Antibody substitutions against a PilZ domain-containing protein

The target, a PilZ domain-containing protein or possibly one domain of it: MLASRTSATTSNPWAEAAYAVPLRVDRSRAPLYRLANVGHEPLEGLTFSLLGSGVMNTGTPRRLDVGATLEVTIRGEDLARRSVLVVRWFRPTGEEYLWRVSF

The starting antibody Fv: VH: EVQLVESGGGVVQPGRSLRLSCAASGFTFEKYYMHWVRQAPGKGLEWVAVIYAFIDEEYYADSVKGRFTISRDNSKSTLYLQMNNLRAEDTAVYYCARQEVQQLEGVWRIRSYLDYWGQGTLVTVSS VL: QSVLTQPPSVSAAPGQKVTISCSGSSSNVGLYFVSWYQQLPGTAPKLLIYDGSNRPSGIPDRFSGSKSGTSATLGITGLQTGDEADYYCGTTELFQNRWVFGGGTKLTVL

The predicted pose of the binder on its target:
């Protein structure tokens, strides 16, 4: 059921401190940003929100399989100071995560 | 101690408007998803709306879409529900409820349960 | 008309066991954790079971939750008269960012 659970008697079902963000961002080709699933399980319902200034192309929620990548184009002045990308996904177990990505 | 206190209910005629408030205390309000859930007399729970914490997104039940607006003021730790063009079927006790969120290093885990509920405020729509 | 289907009522004698079902679909119960809520007469709902099977502090272990396929089950053993309440299942739906509740089950302890 839960990915981090190894014992029937363990009281911490998720070991939340052990969950590492399973995405890596390649910023080297700005304004094209590539996100890769570097974890051990697929990510469901992957979506993006841009907070602050700038413009971004968006798509429908997507599944991102282990080792797969996807790209988003984000344009704007001084994105690192003026903007935050929020990435949302669900684990196969149904848990929702939000990650604030700095530029 | 987490507390949620709704207010603003009352008796109104069909077609009128009301604004409900939910005063929150005991937690960092701006980090949580907040919900309105209603219950007509003698009936079950009906989810009404959610407002997200970290992005500007709100979602509504089909029965209220276009008539109700959920909003929040993080500086006042207050959730709102603007209810326009009220109908008899909107008669209910309205609860605000908090969706649990866990903050991990740089990431937030949004849980699939409503861990705290207010006591509710009654809205009656009748002639 | 609720998205999640629960029996409208169940009853049993004190000390007995009941189960309450919550039938959904592959886009909700089949995919996401189910939570259960207890509403005692005249009060607000409170969280009873979260993440499918976990109990908040203060909820006794005679309350249990489980899930199989697109159906979730609340189990209550050692029934007490104070357990007489309405019980609701709840979950989210895929790609809708919506919350859904079952229609509720009235438990009567006779």
């Amino acid at each position: 059921m839960l990915a981090s659970r190894t014992s029937a008697t363990t009281s911490n079902p998720w070991a939340e401190a052990a969950y590492a963000v399973p995405l890596r961002v390649d910023r080297s080709r700005a304004p094209l940003y590539r996100l890769a699933n570097v974890g051990h399980e697929p990510l469901e319902g992957l979506t993006f929100s841009l907070l602050g200034s700038g413009v971004m192309n968006t798509g429908t929620p997507r599944r991102l399989d282990v080792g797969a990548t996807l790209e988003v184009t984000i344009r704007g002045e001084d994105l690192a100071r003026r903007s935050v990308l929020v990435v949302r996904w669900f684990r196969p177990t149904g848990e929702e995560y939000l990650w604030r990505v700095s530029f | 101690e987490v507390q949620l206190v709704e207010s603003g209910g009352g008796v109104v005629q069909p077609g009128r408007s009301l604004r409900l408030s939910c005063a929150a205390s005991g937690f960092t309000f701006e980090k949580y998803y907040m919900h309105w859930v209603r219950q007509a007399p003698g009936k079950g729970l009906e989810w009404v709306a959610v407002i997200y914490a970290f992005i500007d997104e709100e979602y509504y039940a089909d029965s209220v879409k276009g008539r109700f607006t959920i909003s929040r003021d993080n500086s006042k730790s207050t959730l709102y529900l603007q209810m326009n063009n009220l109908r008899a079927e909107d008669t209910a006790v309205y609860y605000c409820a908090r969706q649990e969120v866990q903050q991990l290093e740089g990431v937030w885990r949004i849980r699939s349960y409503l861990d705290y509920w207010g006591q509710g405020t009654l809205v009656t729509v009748s002639s | 008309q609720s998205v999640l289907t629960q029996p409208p009522s169940v009853s049993a004698a004190p000390g007995q066991k009941v189960t309450i079902s919550c039938s959904g679909s592959s886009s909700n119960v089949g995919l996401y954790f189910v939570s259960w809520y207890q509403q005692l007469p005249g009060t607000a709902p409170k969280l009873l079971i979260y993440d499918g099977s976990n109990r908040p502090s203060g909820i006794p272990d005679r309350f249990s939750g489980s899930k199989s396929g697109t159906s979730a089950t609340l189990g209550i053993t050692g029934l007490q008269t104070g357990d007489e309440a309405d019980y609701y299942c709840g979950t989210t739906e895929l790609f809708q960012n919506r919350w859904v509740f079952g229609g509720g089950t009235k438990l009567t302890v006779l």

The site centers on target strand residues V86, R88, F90 and G94 through R100, with nearby loops contributing V21, E44 and G45. Each chain is numbered sequentially, without an antibody numbering scheme. Nothing here is measured: structures and binding effects are computational predictions. Each mutant is made from, and compared with, the incumbent, the best design so far.

1. Is the mutant with heavy-chain L104F and V107I predicted to bind better than the starting design? No, they are on par. In CDR-H3, L104 grazes target A17 and Y97, while F104 finds no lasting contact. I107 still rests against target V21 and Y97 but loses W99, and the binder shifts. The extra bulk brings no apparent benefit, and neither substitution is kept.

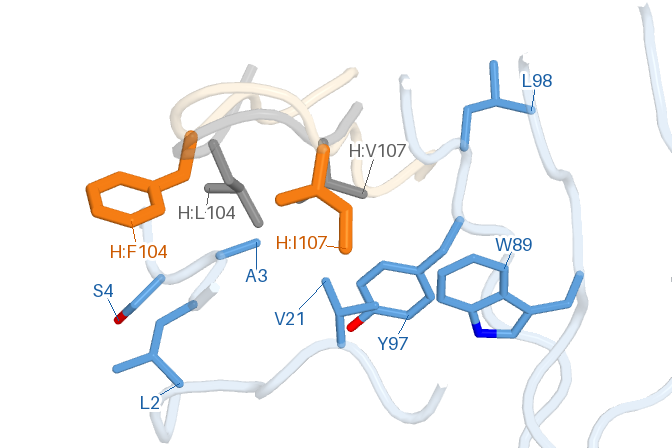
Heavy-chain V107I and L104F are shown with target V21, Y97 and L98, with old side chains gray, new ones orange and target residues blue. Here and below, any dashes link polar atoms that lie close in one sampled model; the discussion ignores those that don't recur across predictions.

2. Do light-chain L31I and L94S rate as positive, negative or null for predicted affinity? Positive, most likely. Position 31 in CDR-L1 only brushes target P92, T93 and G94 with either side chain, and position 94 in CDR-L3 has no stable contact before or after. The binder repositions, but these contacts do not explain the gain. Both substitutions enter the incumbent.

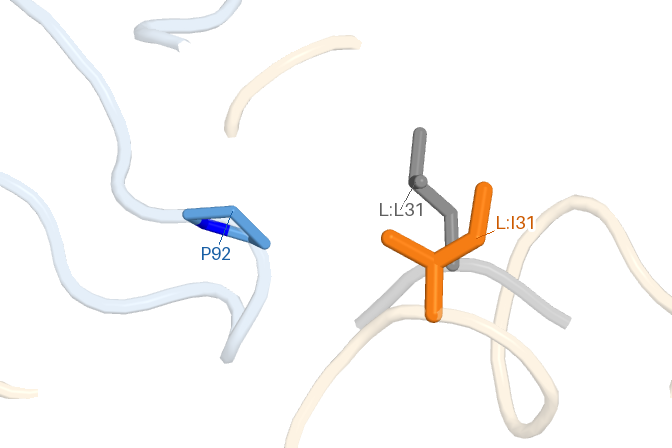
Light-chain L31I is shown with target P92.

3. Are heavy-chain R109M and light-chain F95M predicted to improve on the incumbent? No, they are a step backward. In CDR-H3, neutral M109 still lies against target Y97 but cannot form the arginine's salt bridge with target E95. In CDR-L3, M95 gives up the phenylalanine's packing with target E44, G45 and F90. Either loss could be responsible, and the incumbent stays.

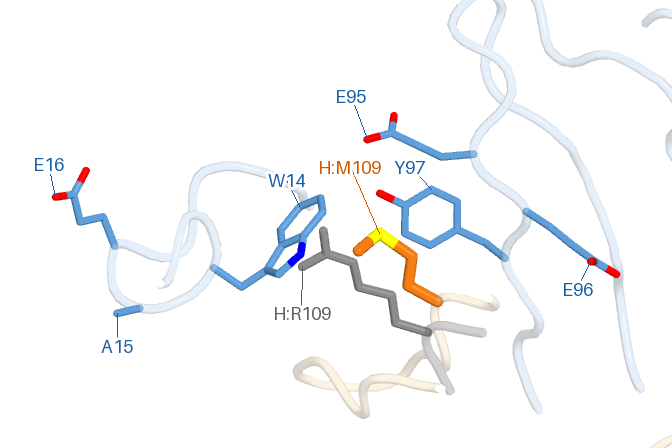
Heavy-chain R109M is shown with target E16, E95 and Y97.

4. True or false: light-chain F95Y boosts predicted affinity? False; it stays about level. The tyrosine keeps a ring against target G45 and F90, loses E44 and adds a hydrogen bond to target R88 involving the backbone. The exchange appears to be even, so the phenylalanine remains.

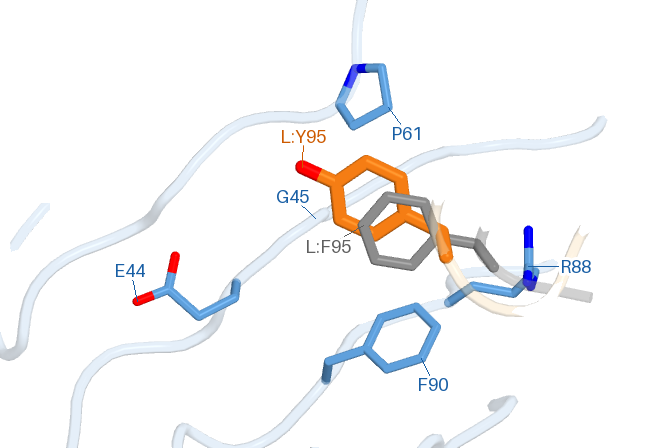
Light-chain F95Y is shown with target E44, G45, R88 and F90.

5. Would light-chain I31F and F95L make the binder better? Probably not; the prediction looks unchanged. F31 reaches target E44, F90 and G94, where isoleucine only skimmed the surface. L95 holds target G45 and F90 but lets go of E44, and heavy-chain R109 gains packing with target E95. The new ring may compensate for the one removed. Neither substitution is kept.

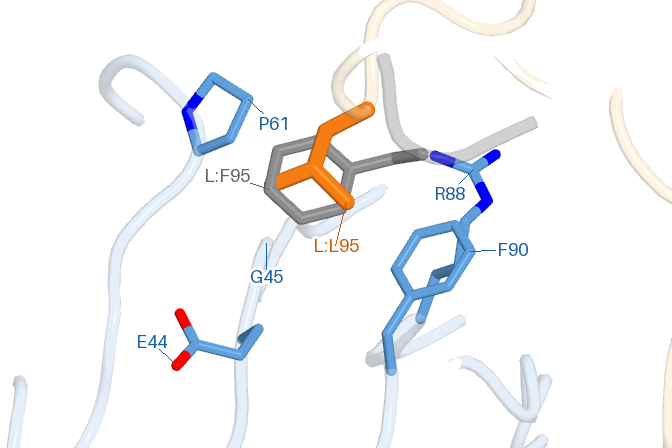
Light-chain F95L is shown with target E44, G45 and F90.

6. Is the mutant with heavy-chain R109I and light-chain F95I predicted to be a better binder? No, it is far poorer. I109 retains target Y97 but loses the salt bridge with target E95, and light-chain I95 touches only target E44, abandoning G45 and F90. As the binder shifts, heavy-chain I55 also leaves target S49. As in mutant 3, charge pairing and ring packing vanish together, so their costs cannot be separated. The incumbent stands.

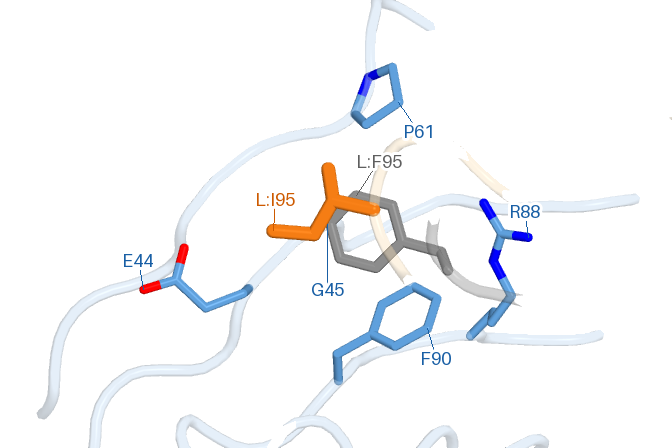
Light-chain F95I is shown with target E44, G45 and F90.

7. How do heavy-chain F54T and I110L rate for predicted affinity? Strongly negative, most likely. Position 54 in CDR-H2 touches target L51 and L98 only lightly with either residue, threonine also brushing R100. In CDR-H3, L110 preserves the backbone hydrogen bond with target E96 and the packing against E96 and L98. Heavy-chain Y52 even gains a hydrogen bond to target E96. The contacts leave this large drop unexplained, and the pair is discarded.

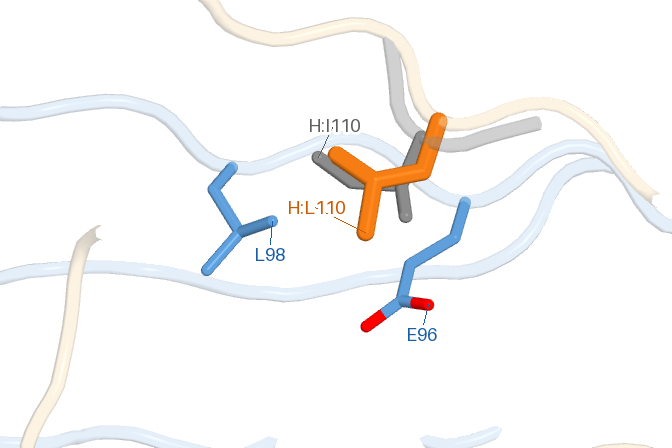
Heavy-chain I110L is shown with target E96 and L98.

8. Are heavy-chain I55V and V107I a predicted improvement? No, the designs are roughly equal. The shorter V55 in CDR-H2 keeps target V86 but loses S49, while I107 again keeps target V21 and Y97 without W99. Both positions seem to tolerate a small change in hydrophobic bulk. The incumbent is retained.

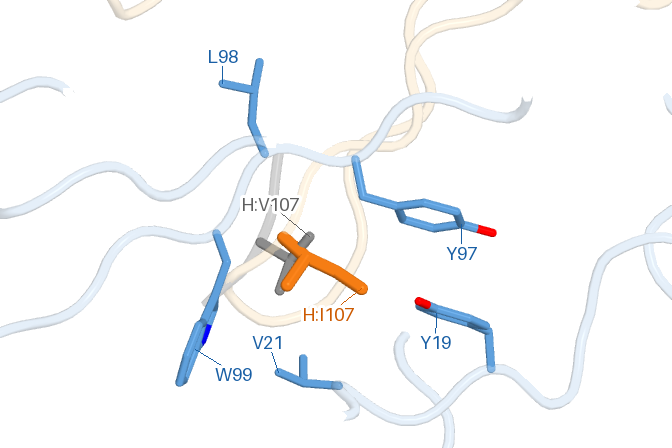
Heavy-chain V107I is shown with target V21, Y97 and W99.

9. True or false: heavy-chain Y33N and I110E raise predicted affinity? False; it falls sharply. In CDR-H1, N33 loses the tyrosine's packing against target L98. E110 keeps the backbone bond and packing of isoleucine but puts a negative charge beside target E96. Heavy-chain Y52 also switches its hydrogen bond from target R88 to E96. Charge repulsion and reduced cover over target L98 are both plausible causes. Neither substitution survives.

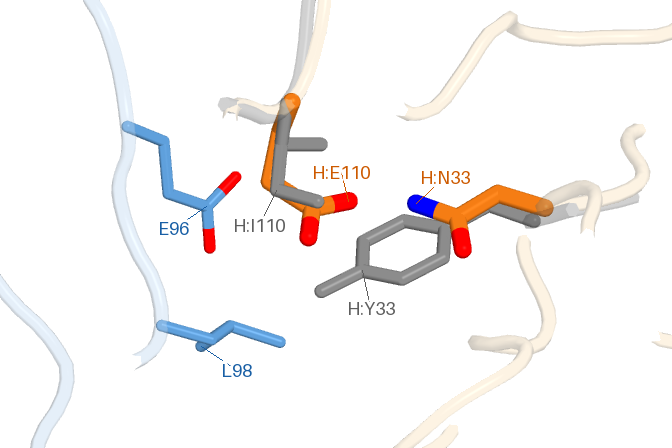
Heavy-chain I110E and Y33N are shown with target E96 and L98.

10. Would light-chain F33M and F95Y improve the binder? Probably not; predicted binding looks much the same. In CDR-L1, M33 only grazes target E95, against which the phenylalanine packs. Light-chain Y95 covers target E44, G45 and F90 and again makes the backbone-mediated hydrogen bond to target R88. Since F95Y alone is neutral, the ring at light-chain 33 seems dispensable here. The incumbent continues.

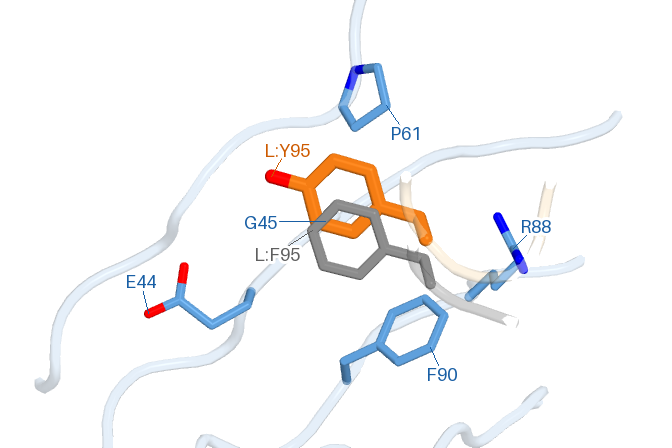
Light-chain F95Y is shown with target E44, G45, R88 and F90.

11. Is the light-chain S53I mutant expected to bind better? No, it is on par. This CDR-L2 position makes no persistent target contact as serine or isoleucine, so the added hydrophobic surface has no evident partner. A shift lets heavy-chain Y52 hydrogen-bond to target E96, without net benefit. Serine stays.

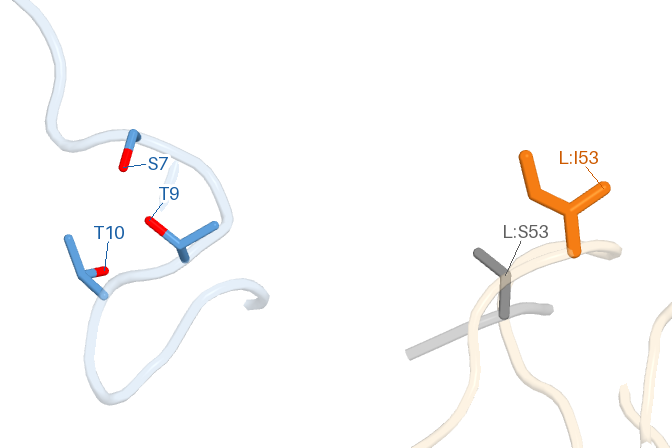
Light-chain S53I is shown with target S7, T9 and T10.

12. Is heavy-chain G106E positive, negative or null for predicted affinity? Positive, most likely. The CDR-H3 glycine merely skims target L98, W99 and R100. With the binder repositioned, glutamate lies against target V21 and hydrogen-bonds to its backbone. A side chain able to reach this loop probably supplies an extra anchor, and replacing glycine may also steady CDR-H3. G106E joins the incumbent.

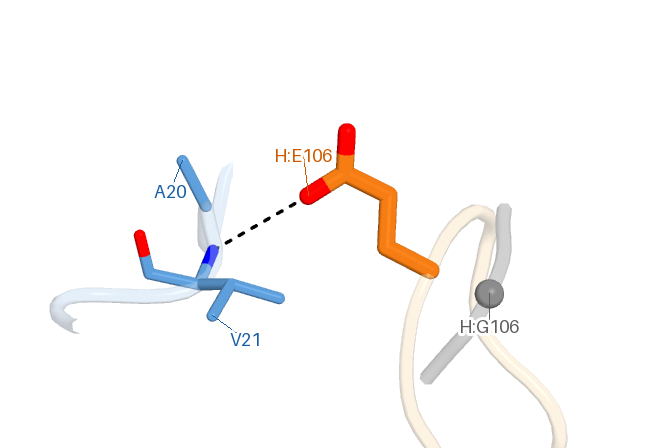
Heavy-chain G106E is shown with target A20 and V21.

13. Are heavy-chain Y52D and L104W predicted to be an advance? No, the result is roughly equal. In CDR-H2, D52 replaces packing against target R88 with a salt bridge, while W104 settles against target Y19, which leucine only brushed. Heavy-chain Y33, Y59 and E106 gain contacts too, but heavy-chain E106, V107 and W108 lose packing with target V21, Y97 and L98, respectively. Gains and losses appear to cancel, and the pair is not kept.

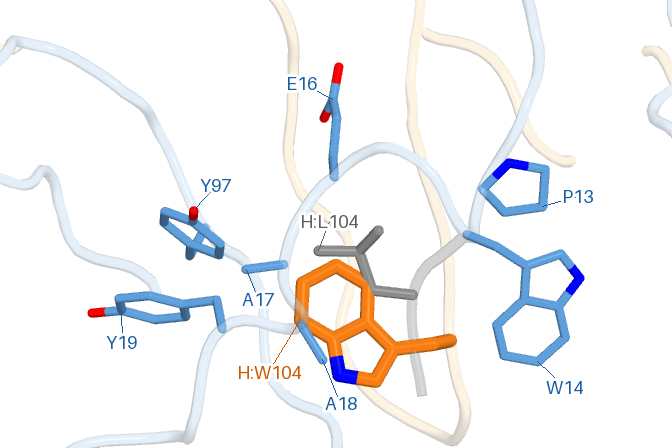
Heavy-chain L104W is shown with target W14, Y19 and Y97.

14. True or false: heavy-chain I55L and R109G increase predicted affinity? False; it drops steeply. L55 keeps target V86 but trades S49 and L51 for L98. G109 loses the arginine's hydrogen bond and packing with target Y97, and may loosen the loop. Every mutant lacking this arginine fares worse, which implicates it, although each carries a second substitution. The incumbent holds.

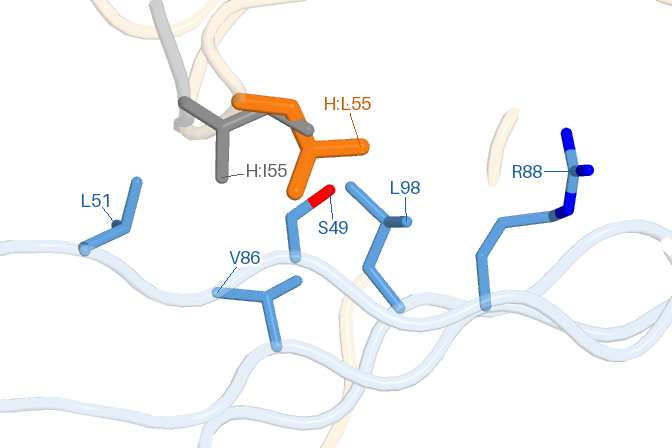
Heavy-chain I55L is shown with target S49, L51, V86 and L98.

15. Would heavy-chain W108F and light-chain N97Q make the binder better? Probably, yes, by prediction. The smaller CDR-H3 ring preserves both the packing and the backbone hydrogen bond with target L98. In CDR-L3, Q97 loses the asparagine's hydrogen bond to target R88, but neighboring light-chain Q96 now meets target F90 and hydrogen-bonds to target E96. That rearrangement may explain the gain, though neither substitution is tested alone. Both are kept.

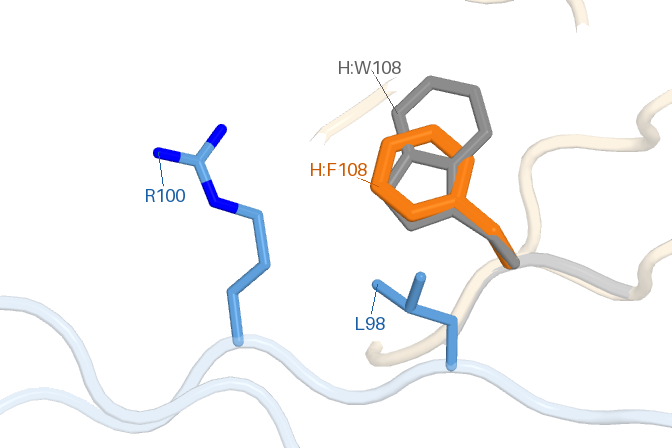
Heavy-chain W108F is shown with target L98 and R100.

The best design overall carries heavy-chain G106E and W108F with light-chain L31I, L94S and N97Q. It is predicted to be far better than the start, with a confidently modelled interface.

Its sequence: VH: EVQLVESGGGVVQPGRSLRLSCAASGFTFEKYYMHWVRQAPGKGLEWVAVIYAFIDEEYYADSVKGRFTISRDNSKSTLYLQMNNLRAEDTAVYYCARQEVQQLEEVFRIRSYLDYWGQGTLVTVSS VL: QSVLTQPPSVSAAPGQKVTISCSGSSSNVGIYFVSWYQQLPGTAPKLLIYDGSNRPSGIPDRFSGSKSGTSATLGITGLQTGDEADYYCGTTESFQQRWVFGGGTKLTVL

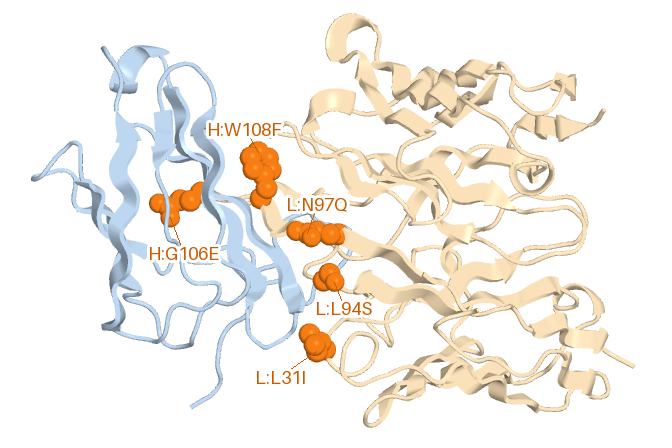
The final complex is shown with the target pale blue, the binder pale orange and side chains that differ from the start as orange spheres.

The predictions favor a CDR-H3 that pairs with the target strand, through backbone hydrogen bonds from heavy-chain 108 and 110 to target L98 and E96. Along that loop they favor glutamate at 106 reaching target V21, a small hydrophobic side chain at 107, an aromatic ring at 108, arginine at 109 beside target Y97, E95 and E16, and isoleucine at 110.

On the flanks, the favored design sets branched hydrophobic heavy-chain I55 against target V86, and heavy-chain Y52 and acidic E57 against target R88. Light-chain Y32 and Q96 meet target F90, as does light-chain 95, where phenylalanine or tyrosine serves.

The changes to avoid, all inferred from paired substitutions, are removing heavy-chain R109, placing an acid beside target E96, stripping the rings from heavy-chain 33 or 54, and losing light-chain packing over target G45 and F90. Even conservative heavy-chain I110L deserves caution, and added contacts alone do not ensure better predicted binding.